# Nanobody variants against ZapA

The target is the cell division protein ZapA from Alphaproteobacteria, possibly a single domain of it.

Target sequence: MKKKNTTKLPYSITTSTLTKINFLFELSEDTKSPISVHQLLDLILSYINKETKITKLSNGDIIQSLAMALAVRMKMVVADEKLVEKIVIDCVSKAINAAKKAEVNSHISGNS

Starting nanobody, numbered sequentially along the chain: EVQLVESGGGLVQAGGSLRLSCVASGIDVDDLKAAWYRQPPGNERDWVATIDGVGTVYADSVKGRFTVSRDNAKNTLYLQMNSLEPEDTATYYCWDLDDDIWGQGTLVTVSS

Predicted complex (target, then binder):
């Protein structure tokens, strides 16, 4: 009955204030390679960071653009539209949940 | 079902090298999606590297010094650690991303 484990992907970032944030994402069963996801995520976040410094993008603009990119990619998938939409919503929900549970490094208050 | 057993830890001088093994059973190492973690004494676990059939990603602190590889004949995942520093002192674990299975850990102590 049980024993249906979800693939998990560790991911860590260090903010500009040297805060380390450790995520453990749950991956959709439709994910083929955790490594490919990790590498693409690195590129996406790196590019956003560069553009934010150059053009002074707001958080609202960043969030809006990422949501639209997801919808555009969803429309490009050759599959049942209702199925793809469910997968996308599930992926986003799990990623947000992982972000809520993410471990923020204790350096903020650990030494002082 | 799936079991992971680490070995190869020990005491090594700074600048030295050590190869850790993670012997898998219940799964073919070619199908294993795995991560190496380490836990320094008195500290939280740090992600070290992740591997799947596509490739490998490494934490910034170990890039260029550590390499993950597979040995199909022995059904074993290796962590080759070069240019070791005292900060690499930790108990090292391998972890199965799909099944949420950990090994028992192997201690590495790097002395100056």
């Amino acid at each position: 009955m049980k024993k249906k484990n979800t693939t998990k992907l560790p991911y860590s970032i260090t903010t500009s204030t040297l805060t380390k944030i450790n995520f453990l994402f749950e991956l959709s069963e439709d994910t083929k390679s955790p490594i490919s996801v990790h590498q693409l995520l690195d590129l996406i976040l790196s590019y956003i960071n560069k553009e934010t410094k150059i053009t002074k993008l707001s958080n609202g603009d960043i969030i809006q653009s990422l949501a639209m990119a997801l919808a555009v990619r969803m429309k490009m998938v050759v599959a049942d539209e209702k199925l793809v939409e469910k997968i996308v919503i599930d992926c986003v929900s799990k990623a947000i949940n992982a972000a809520k549970k993410a471990e923020v490094n204790s350096h903020i208050s650990g030494n002082s | 079902e799936v079991q992971l057993v680490e070995s190869g830890g020990g005491l090594v001088q700074a600048g030295g090298s050590l190869r850790l093994s993670c012997v898998a059973s219940g799964i073919d190492v070619d199908d294993l999606k795995a991560a190496w973690y380490r836990q320094p004494p008195g500290n939280e676990r740090d992600w070290v590297a992740t591997i799947d059939g596509v490739g490998t990603v490494y934490a910034d602190s170990v890039k260029g010094r550590f390499t993950v590889s597979r040995d199909n004949a022995k059904n074993t995942l290796y962590l080759q650690m070069n240019s070791l520093e005292p900060e690499d002192t930790a108990t090292y674990y391998c972890w199965d991303l799909d099944d949420d299975i950990w090994g028992q850990g192997t201690l590495v102590t790097v002395s100056s």

All structures here, and all verdicts on whether binding rises, falls or holds steady, are computed rather than measured.

## 1. G55W and T56V

What is the expected binding outcome of G55W with T56V? Probably greatly diminished binding. In the binder's CDR2, Gly55 and Thr56 only graze the target's Ile35, with Thr56 also near Gln39. The variant cannot be placed reliably on the target. Losing a flexible glycine could distort the loop, but either replacement may be responsible.

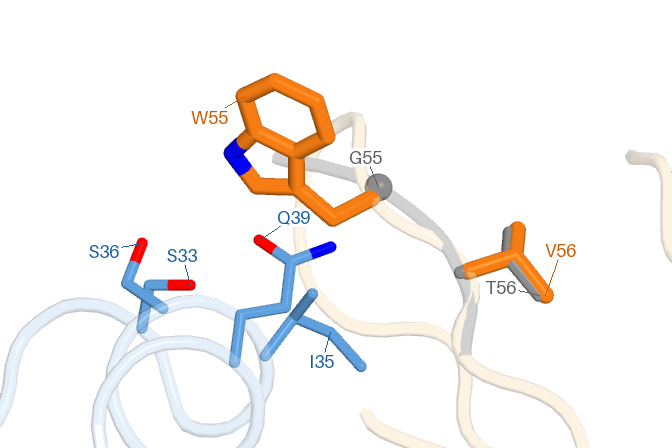
G55W and T56V, laid onto the earlier pose near the target's Ser33, Ile35, Ser36 and Gln39, with old side chains gray, new ones orange and target residues blue. Dashes in these pictures mark polar contacts in a single prediction; the text follows the consensus of the predictions, so the two can differ.

## 2. D52E

How would D52E change the binder's engagement with the target? It is predicted to weaken engagement sharply. Asp52 in CDR2 hydrogen-bonds to the target's Ser33 and the backbone of Ile35, and rests against both and Pro34. Glutamate yields no dependable binding arrangement. It keeps the charge but is a carbon longer, so reach probably matters here.

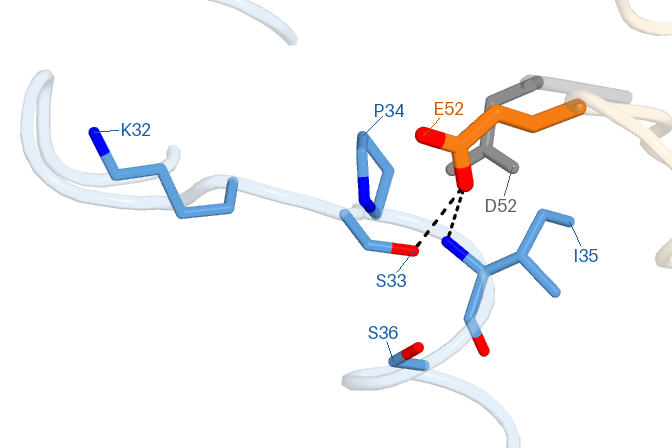
D52E beside the target's Ser33, Pro34 and Ile35.

## 3. V57Y

Does the V57Y variant hold on to the target more tightly? Seemingly not; its predicted grip loosens greatly. Val57 in CDR2 lies against Ile35, His38 and Gln39 on a target helix. With tyrosine, the binder's position becomes uncertain. The ring may be too large for a site that suits a compact side chain.

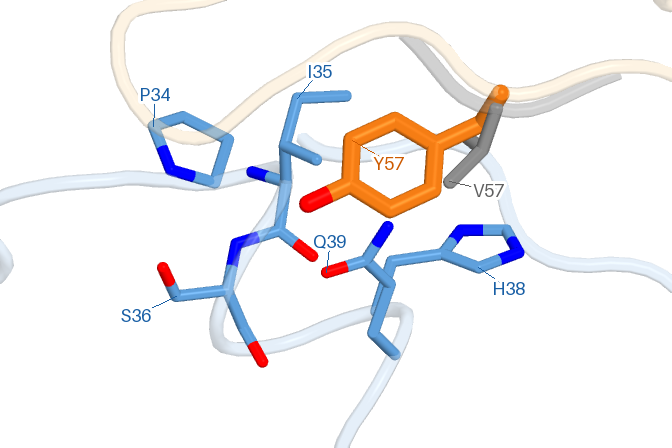
V57Y, laid onto the earlier pose near the target's Ile35, His38 and Gln39.

## 4. I51Y

After I51Y, how well does this binder bind? Less well than before, the prediction suggests. Isoleucine and tyrosine alike only brush the target's Ile35 from this CDR2 position. The losses lie elsewhere: the binder's Asp52 and Val54 stop nestling against the target's Ser33, and its Leu97 leaves Pro34. The ring probably disturbs how the binding loops sit.

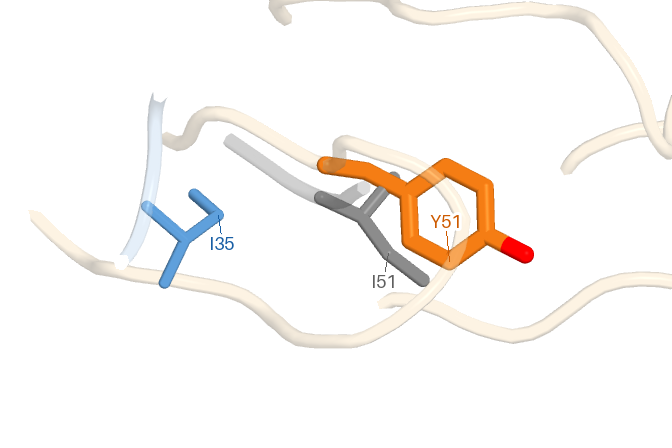
I51Y near the target's Ile35.

## 5. V57I

For binding to the target, is the V57I variant an upgrade or a downgrade? A large predicted downgrade. Isoleucine meets the same target residues as valine, namely Ile35, His38 and Gln39, so the contacts do not explain the drop. The site may lack room for even one extra carbon.

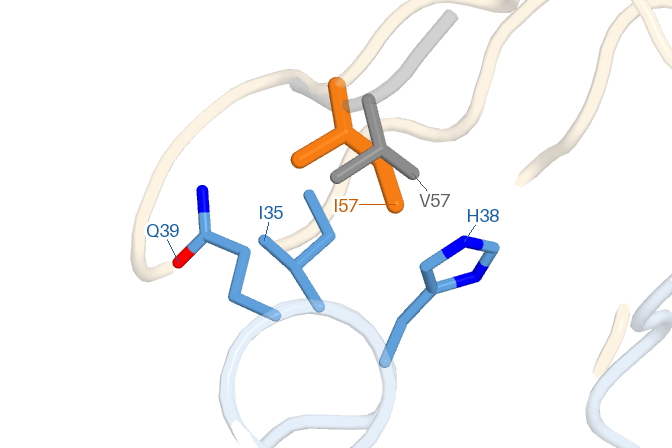
V57I against the target's Ile35, His38 and Gln39.

## 6. I51G

If I51G were the only difference from the best design so far, would binding remain the same? No, it is expected to decrease. Contact with the target's Ile35 stays marginal, while Asp100 in the binder's CDR3 loses its salt bridge to the target's Lys8. As with tyrosine, the effect looks indirect. Glycine may leave CDR2 with too little support.

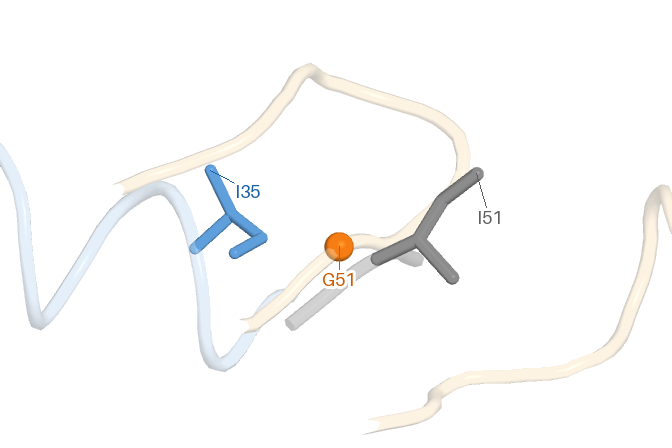
I51G near the target's Ile35.

## 7. D52F

What is the expected binding outcome of D52F? Probably much weaker binding. Phenylalanine touches the target's Thr7, Pro34 and Ile35 but cannot make aspartate's hydrogen bonds, and the binder shifts. Its Asp46 gains a hydrogen bond to the target's Asn22 and its Leu97 reaches Pro10, but its Lys33, Thr50 and Val54 lose Pro34, Ile35 and Ser33, respectively. Nonpolar contact appears a poor substitute for a precise polar anchor.

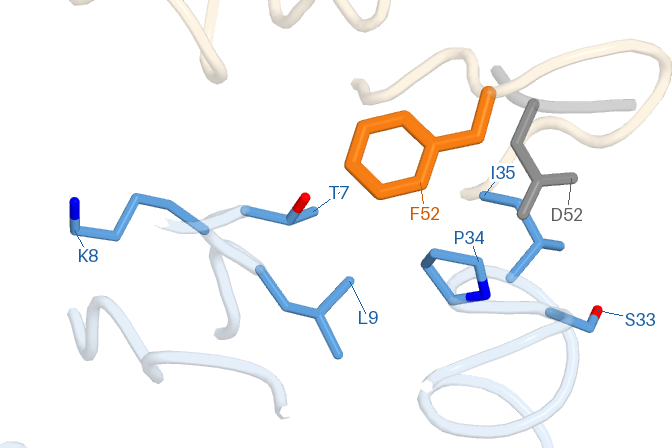
D52F among the target's Thr7, Ser33, Pro34 and Ile35.

## 8. I51F and D98N

How would I51F with D98N change the binder's engagement with the target? It is predicted to weaken engagement. Asn98 in CDR3 keeps aspartate's hydrogen bond to the target's Thr7, and Phe51 still only skims Ile35. The binder's Glu44 gains contact with the target's Asn105, but the same contacts with Ser33 and Pro34 disappear as with I51Y. That resemblance points to the ring, though neither replacement is tested alone.

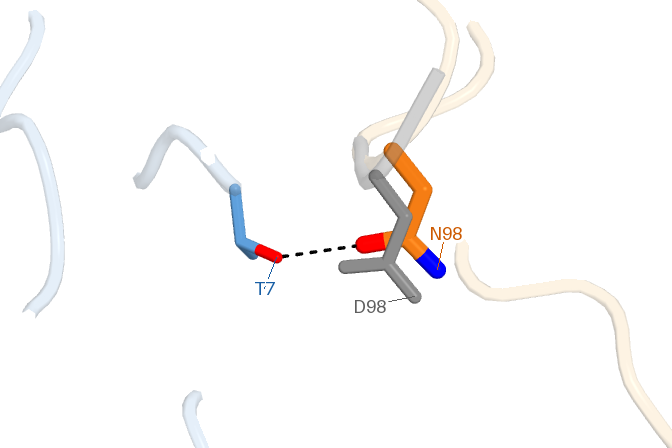
D98N beside the target's Thr7.

## 9. D99E and D100Q

Does the variant with D99E and D100Q hold on to the target more tightly? Seemingly yes, according to the prediction. In CDR3, Glu99 stays at the fringe of the target's Asn5, like the aspartate before it. Gln100 gives up the salt bridge to the target's Lys8, lies against that residue instead and hydrogen-bonds to the backbone of Thr6. An exposed salt bridge can be worth little, so the trade may be favorable, although the credit belongs to the pair. This becomes the best design so far, and both replacements carry forward.

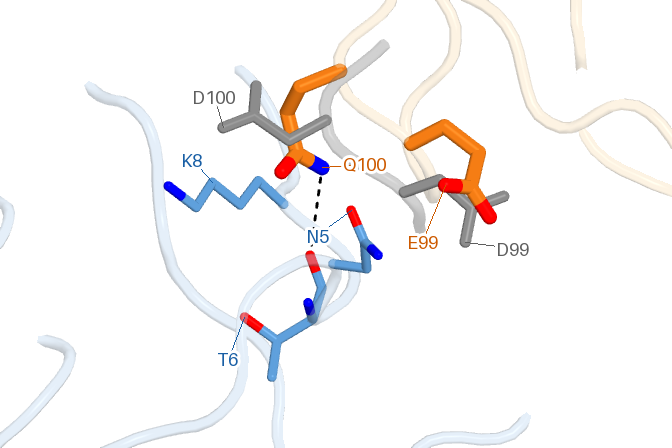
D99E and D100Q near the target's Asn5, Thr6 and Lys8.

## 10. A35S and D52N

After A35S and D52N, how well does this binder bind? Far less well than before, by prediction. Ala35 in CDR1 has only slight contact with the target's Pro10, whereas Asp52 anchors the binder at Ser33 and Ile35. No trustworthy complex emerges. Asparagine has aspartate's size but swaps a hydrogen-bond acceptor for a donor, which could spoil the anchor. Ser35 may also contribute.

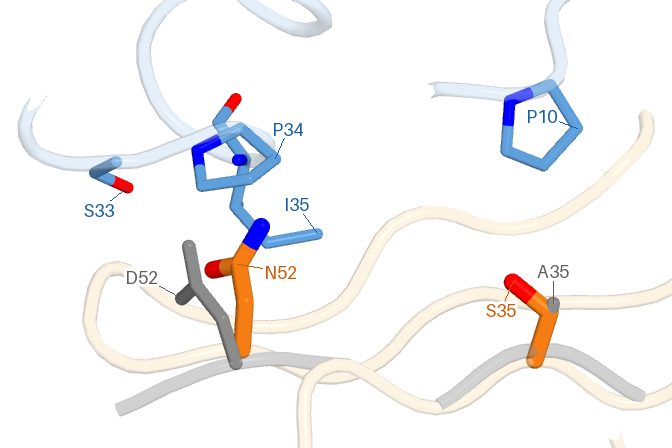
A35S and D52N, laid onto the earlier pose near the target's Pro10, Ser33, Pro34 and Ile35.

## 11. L97W and Q100L

For binding to the target, is the variant with L97W and Q100L an upgrade or a downgrade? A steep downgrade is predicted. Leu97 in CDR3 makes a backbone-to-backbone hydrogen bond with the target's Lys8 and fits against Lys8, Leu9 and Pro34. The variant finds no convincing placement. Tryptophan may crowd this site, and the side chain of Leu100 cannot reproduce glutamine's hydrogen bond to the target's Thr6.

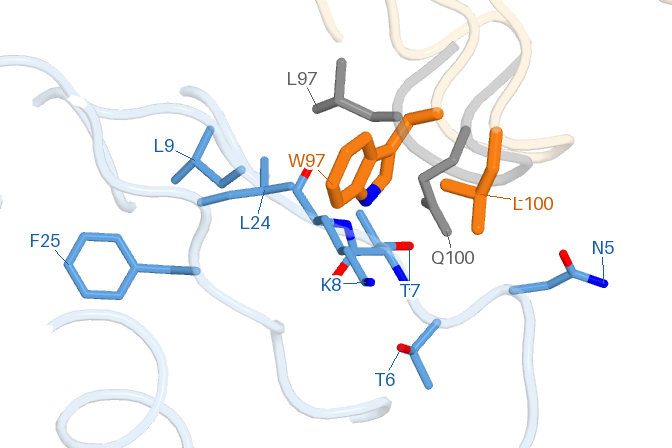
L97W and Q100L, laid onto the earlier pose near the target's Thr6, Lys8 and Leu9.

## 12. V54T and L97A

If V54T and L97A were the only differences from the best design so far, would binding remain the same? No, it is expected to decrease. In CDR2, Thr54 trades valine's nonpolar contact with the target's Ser33 for a hydrogen bond. Ala97 keeps the backbone bond to the target's Lys8 but loses leucine's fit against Lys8, Leu9 and Pro34. That emptied space is a plausible cause, though the two effects are not separated.

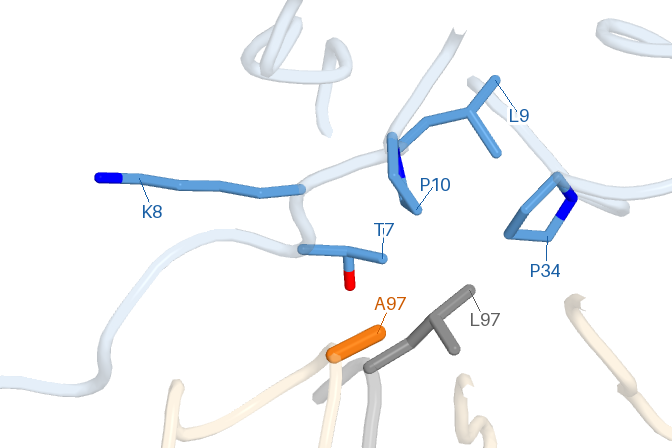
L97A near the target's Lys8, Leu9 and Pro34.

## 13. V57E

What is the expected binding outcome of V57E? Probably severely diminished binding. Valine's snug contact with the target's Ile35, His38 and Gln39 gives way to a complex that cannot be modelled with confidence. Glutamate is longer and charged, and both traits probably clash with a tight site bordered by Ile35.

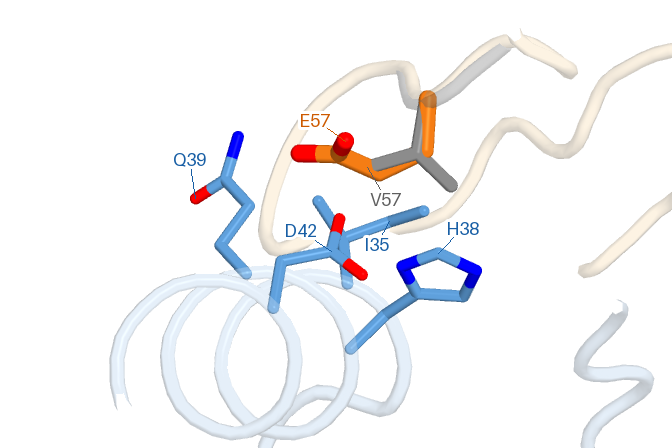
V57E, laid onto the earlier pose near the target's Ile35, His38, Gln39 and Asp42.

## 14. V57T and W95F

How would V57T with W95F change the binder's engagement with the target? It is predicted to weaken engagement greatly. Val57 sits on the target's helix and Trp95, in CDR3, against the target's Leu24, but the variant's placement is unresolved. Threonine has valine's shape with a hydroxyl in place of a methyl, while phenylalanine offers less surface than tryptophan. Either could be costly.

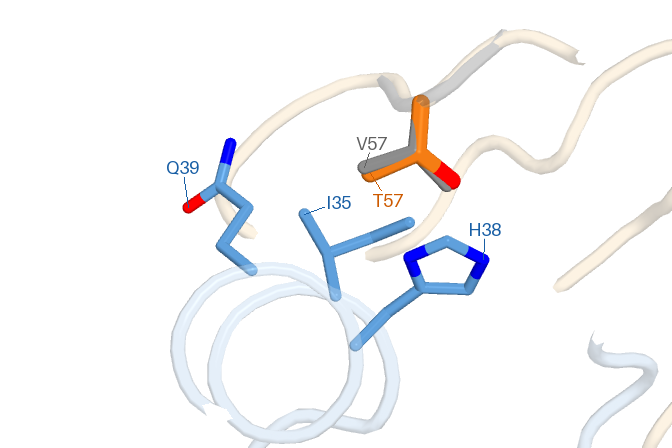
V57T, laid onto the earlier pose near the target's Ile35, His38 and Gln39.

## 15. L97F and Q100D

Does the variant with L97F and Q100D hold on to the target more tightly? Seemingly not; its predicted grip is far looser. Leu97 and Gln100 both lean on the target's Lys8, and without them no reliable arrangement appears. The starting design binds in the model with Asp100, so suspicion falls more on the ring at 97, although it is not tested alone.

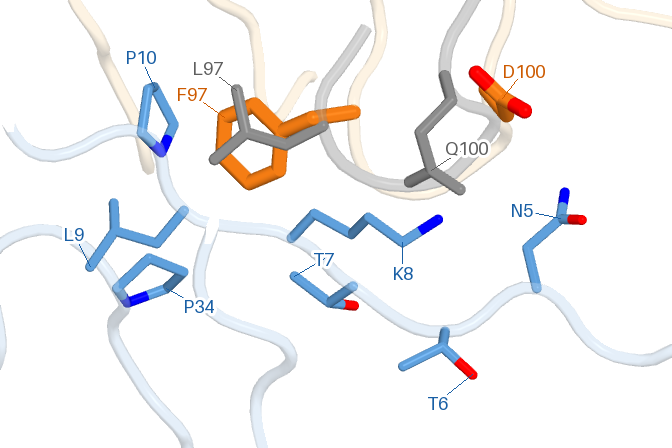
L97F and Q100D near the target's Thr6, Lys8, Leu9 and Pro34.

## 16. I51V

After I51V, how well does this binder bind? Better than before, the prediction suggests. Valine, like isoleucine, hardly meets the target's Ile35, so direct contacts do not account for the gain. Since glycine and the aromatic variants fare worse, a compact branched side chain may support CDR2 best. I51V joins the best design so far.

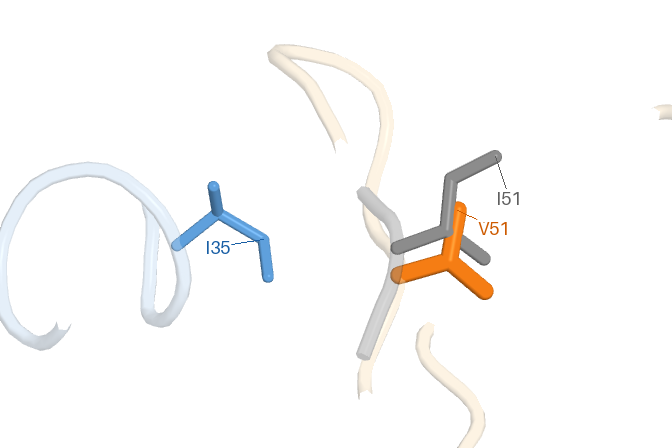
I51V near the target's Ile35.

## 17. L97V

For binding to the target, is the L97V variant an upgrade or a downgrade? A major predicted downgrade. Val97 retains the backbone hydrogen bond to the target's Lys8 but loses the contacts that leucine now makes with Thr7, Lys8 and Pro34. Together with the alanine and aromatic variants, this suggests that the site needs leucine's particular reach and shape.

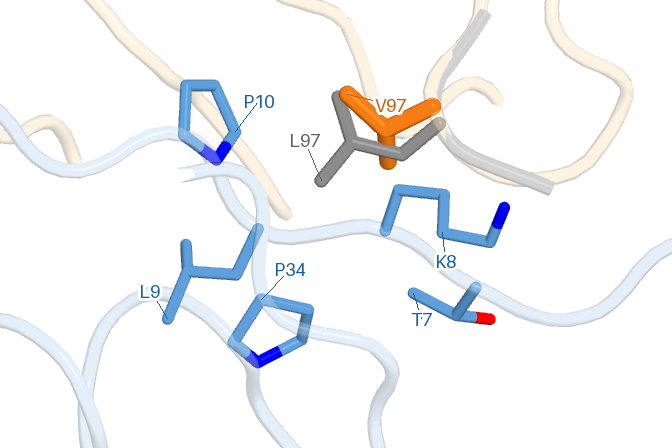
L97V near the target's Thr7, Lys8 and Pro34.

## 18. T50I and E99W

If T50I and E99W were the only differences from the best design so far, would binding remain the same? No, it is expected to increase. Thr50 in CDR2 rests only on the target's Ile35, while Ile50 also reaches Leu9 and Pro10, a nonpolar patch that suits it. Position 99 stays peripheral, grazing the target's Asn5 instead of Met1 and Lys4. The binder's Trp47 gains a hydrogen bond to the target's Ser12, and its Trp95 settles against Pro10. Ile50 looks the likelier contributor, but only the pair is tested. Both carry forward into the best design so far.

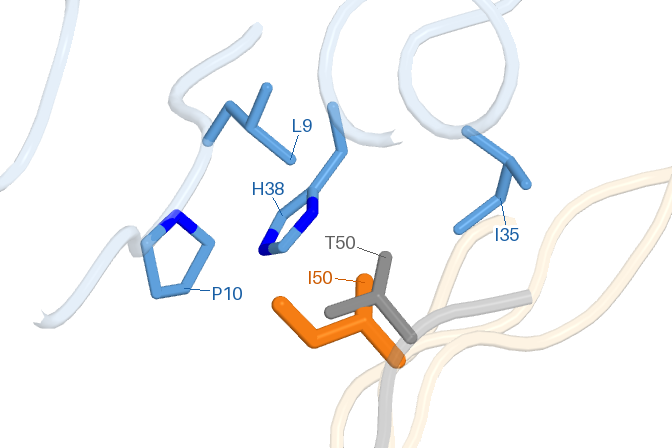
T50I against the target's Leu9, Pro10 and Ile35.

## 19. D52I and T56I

What is the expected binding outcome of D52I with T56I? Probably far weaker binding. Ile52 loses aspartate's hydrogen bonds and keeps only the target's Pro34, while Ile56 merely brushes Ile35. The binder's Lys33, Glu44 and Leu97 pick up the target's Thr7, Asn105 and Pro10, respectively, but Lys33 and Leu97 leave Pro34, and Val54 leaves Ser33. The lost anchor is the likely cause, given the other replacements at 52, though Ile56 may share the blame.

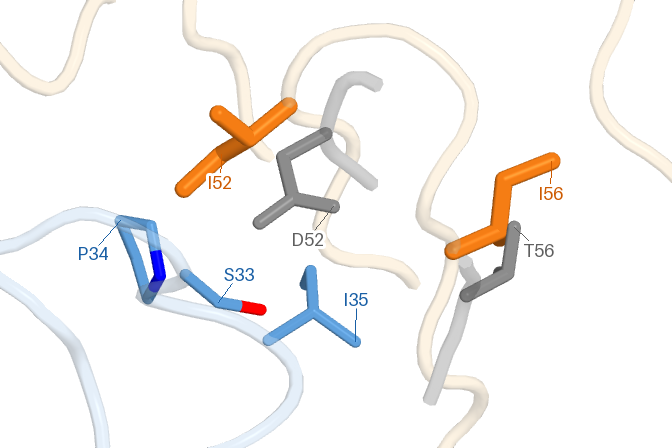
D52I and T56I near the target's Ser33, Pro34 and Ile35.

## The final design and what ZapA favors

The best design overall is variant 18, which differs from the start by T50I, I51V, D99W and D100Q. It is predicted to bind far better than the starting nanobody, with a confidently modelled interface.

Final sequence: EVQLVESGGGLVQAGGSLRLSCVASGIDVDDLKAAWYRQPPGNERDWVAIVDGVGTVYADSVKGRFTVSRDNAKNTLYLQMNSLEPEDTATYYCWDLDWQIWGQGTLVTVSS

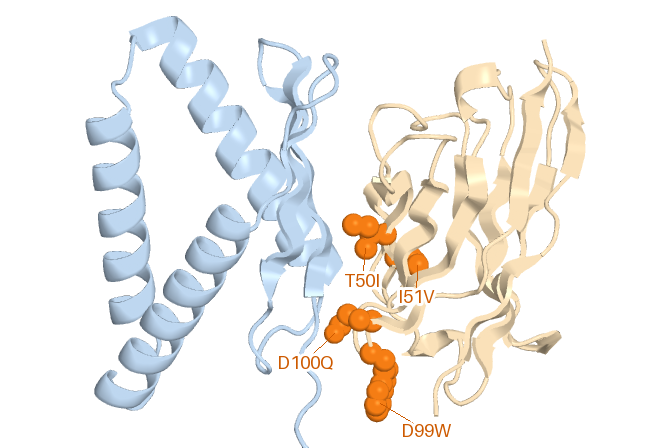
The final complex, with the target pale blue, the binder pale orange and the side chains that differ from the start as orange spheres.

At the start of the target's helix, the predictions favor the binder's Asp52, a short hydrogen-bond acceptor for Ser33 and the backbone of Ile35. They also favor Val57, small and nonpolar, against Ile35, His38 and Gln39. Behind these contacts, valine at 51 appears to support the loop best.

Along the target's strand, they favor Leu97, which pairs with the backbone of Lys8 and fills the space toward Leu9 and Pro34. Nonpolar Ile50 and neutral, polar Gln100 also appear suitable, though each arrives with a second replacement. The binder's Tyr37, Trp47 and Trp95 surround the target's Pro10, its Asp98 hydrogen-bonds to Thr7, and its Asp46 forms a salt bridge with Lys20.

The predictions argue against rings or glycine at 51, against shorter or aromatic side chains at 97, and against every replacement tried at 52 and 57, even the conservative ones. They favor keeping those closely fitted anchors and adjusting the positions around them.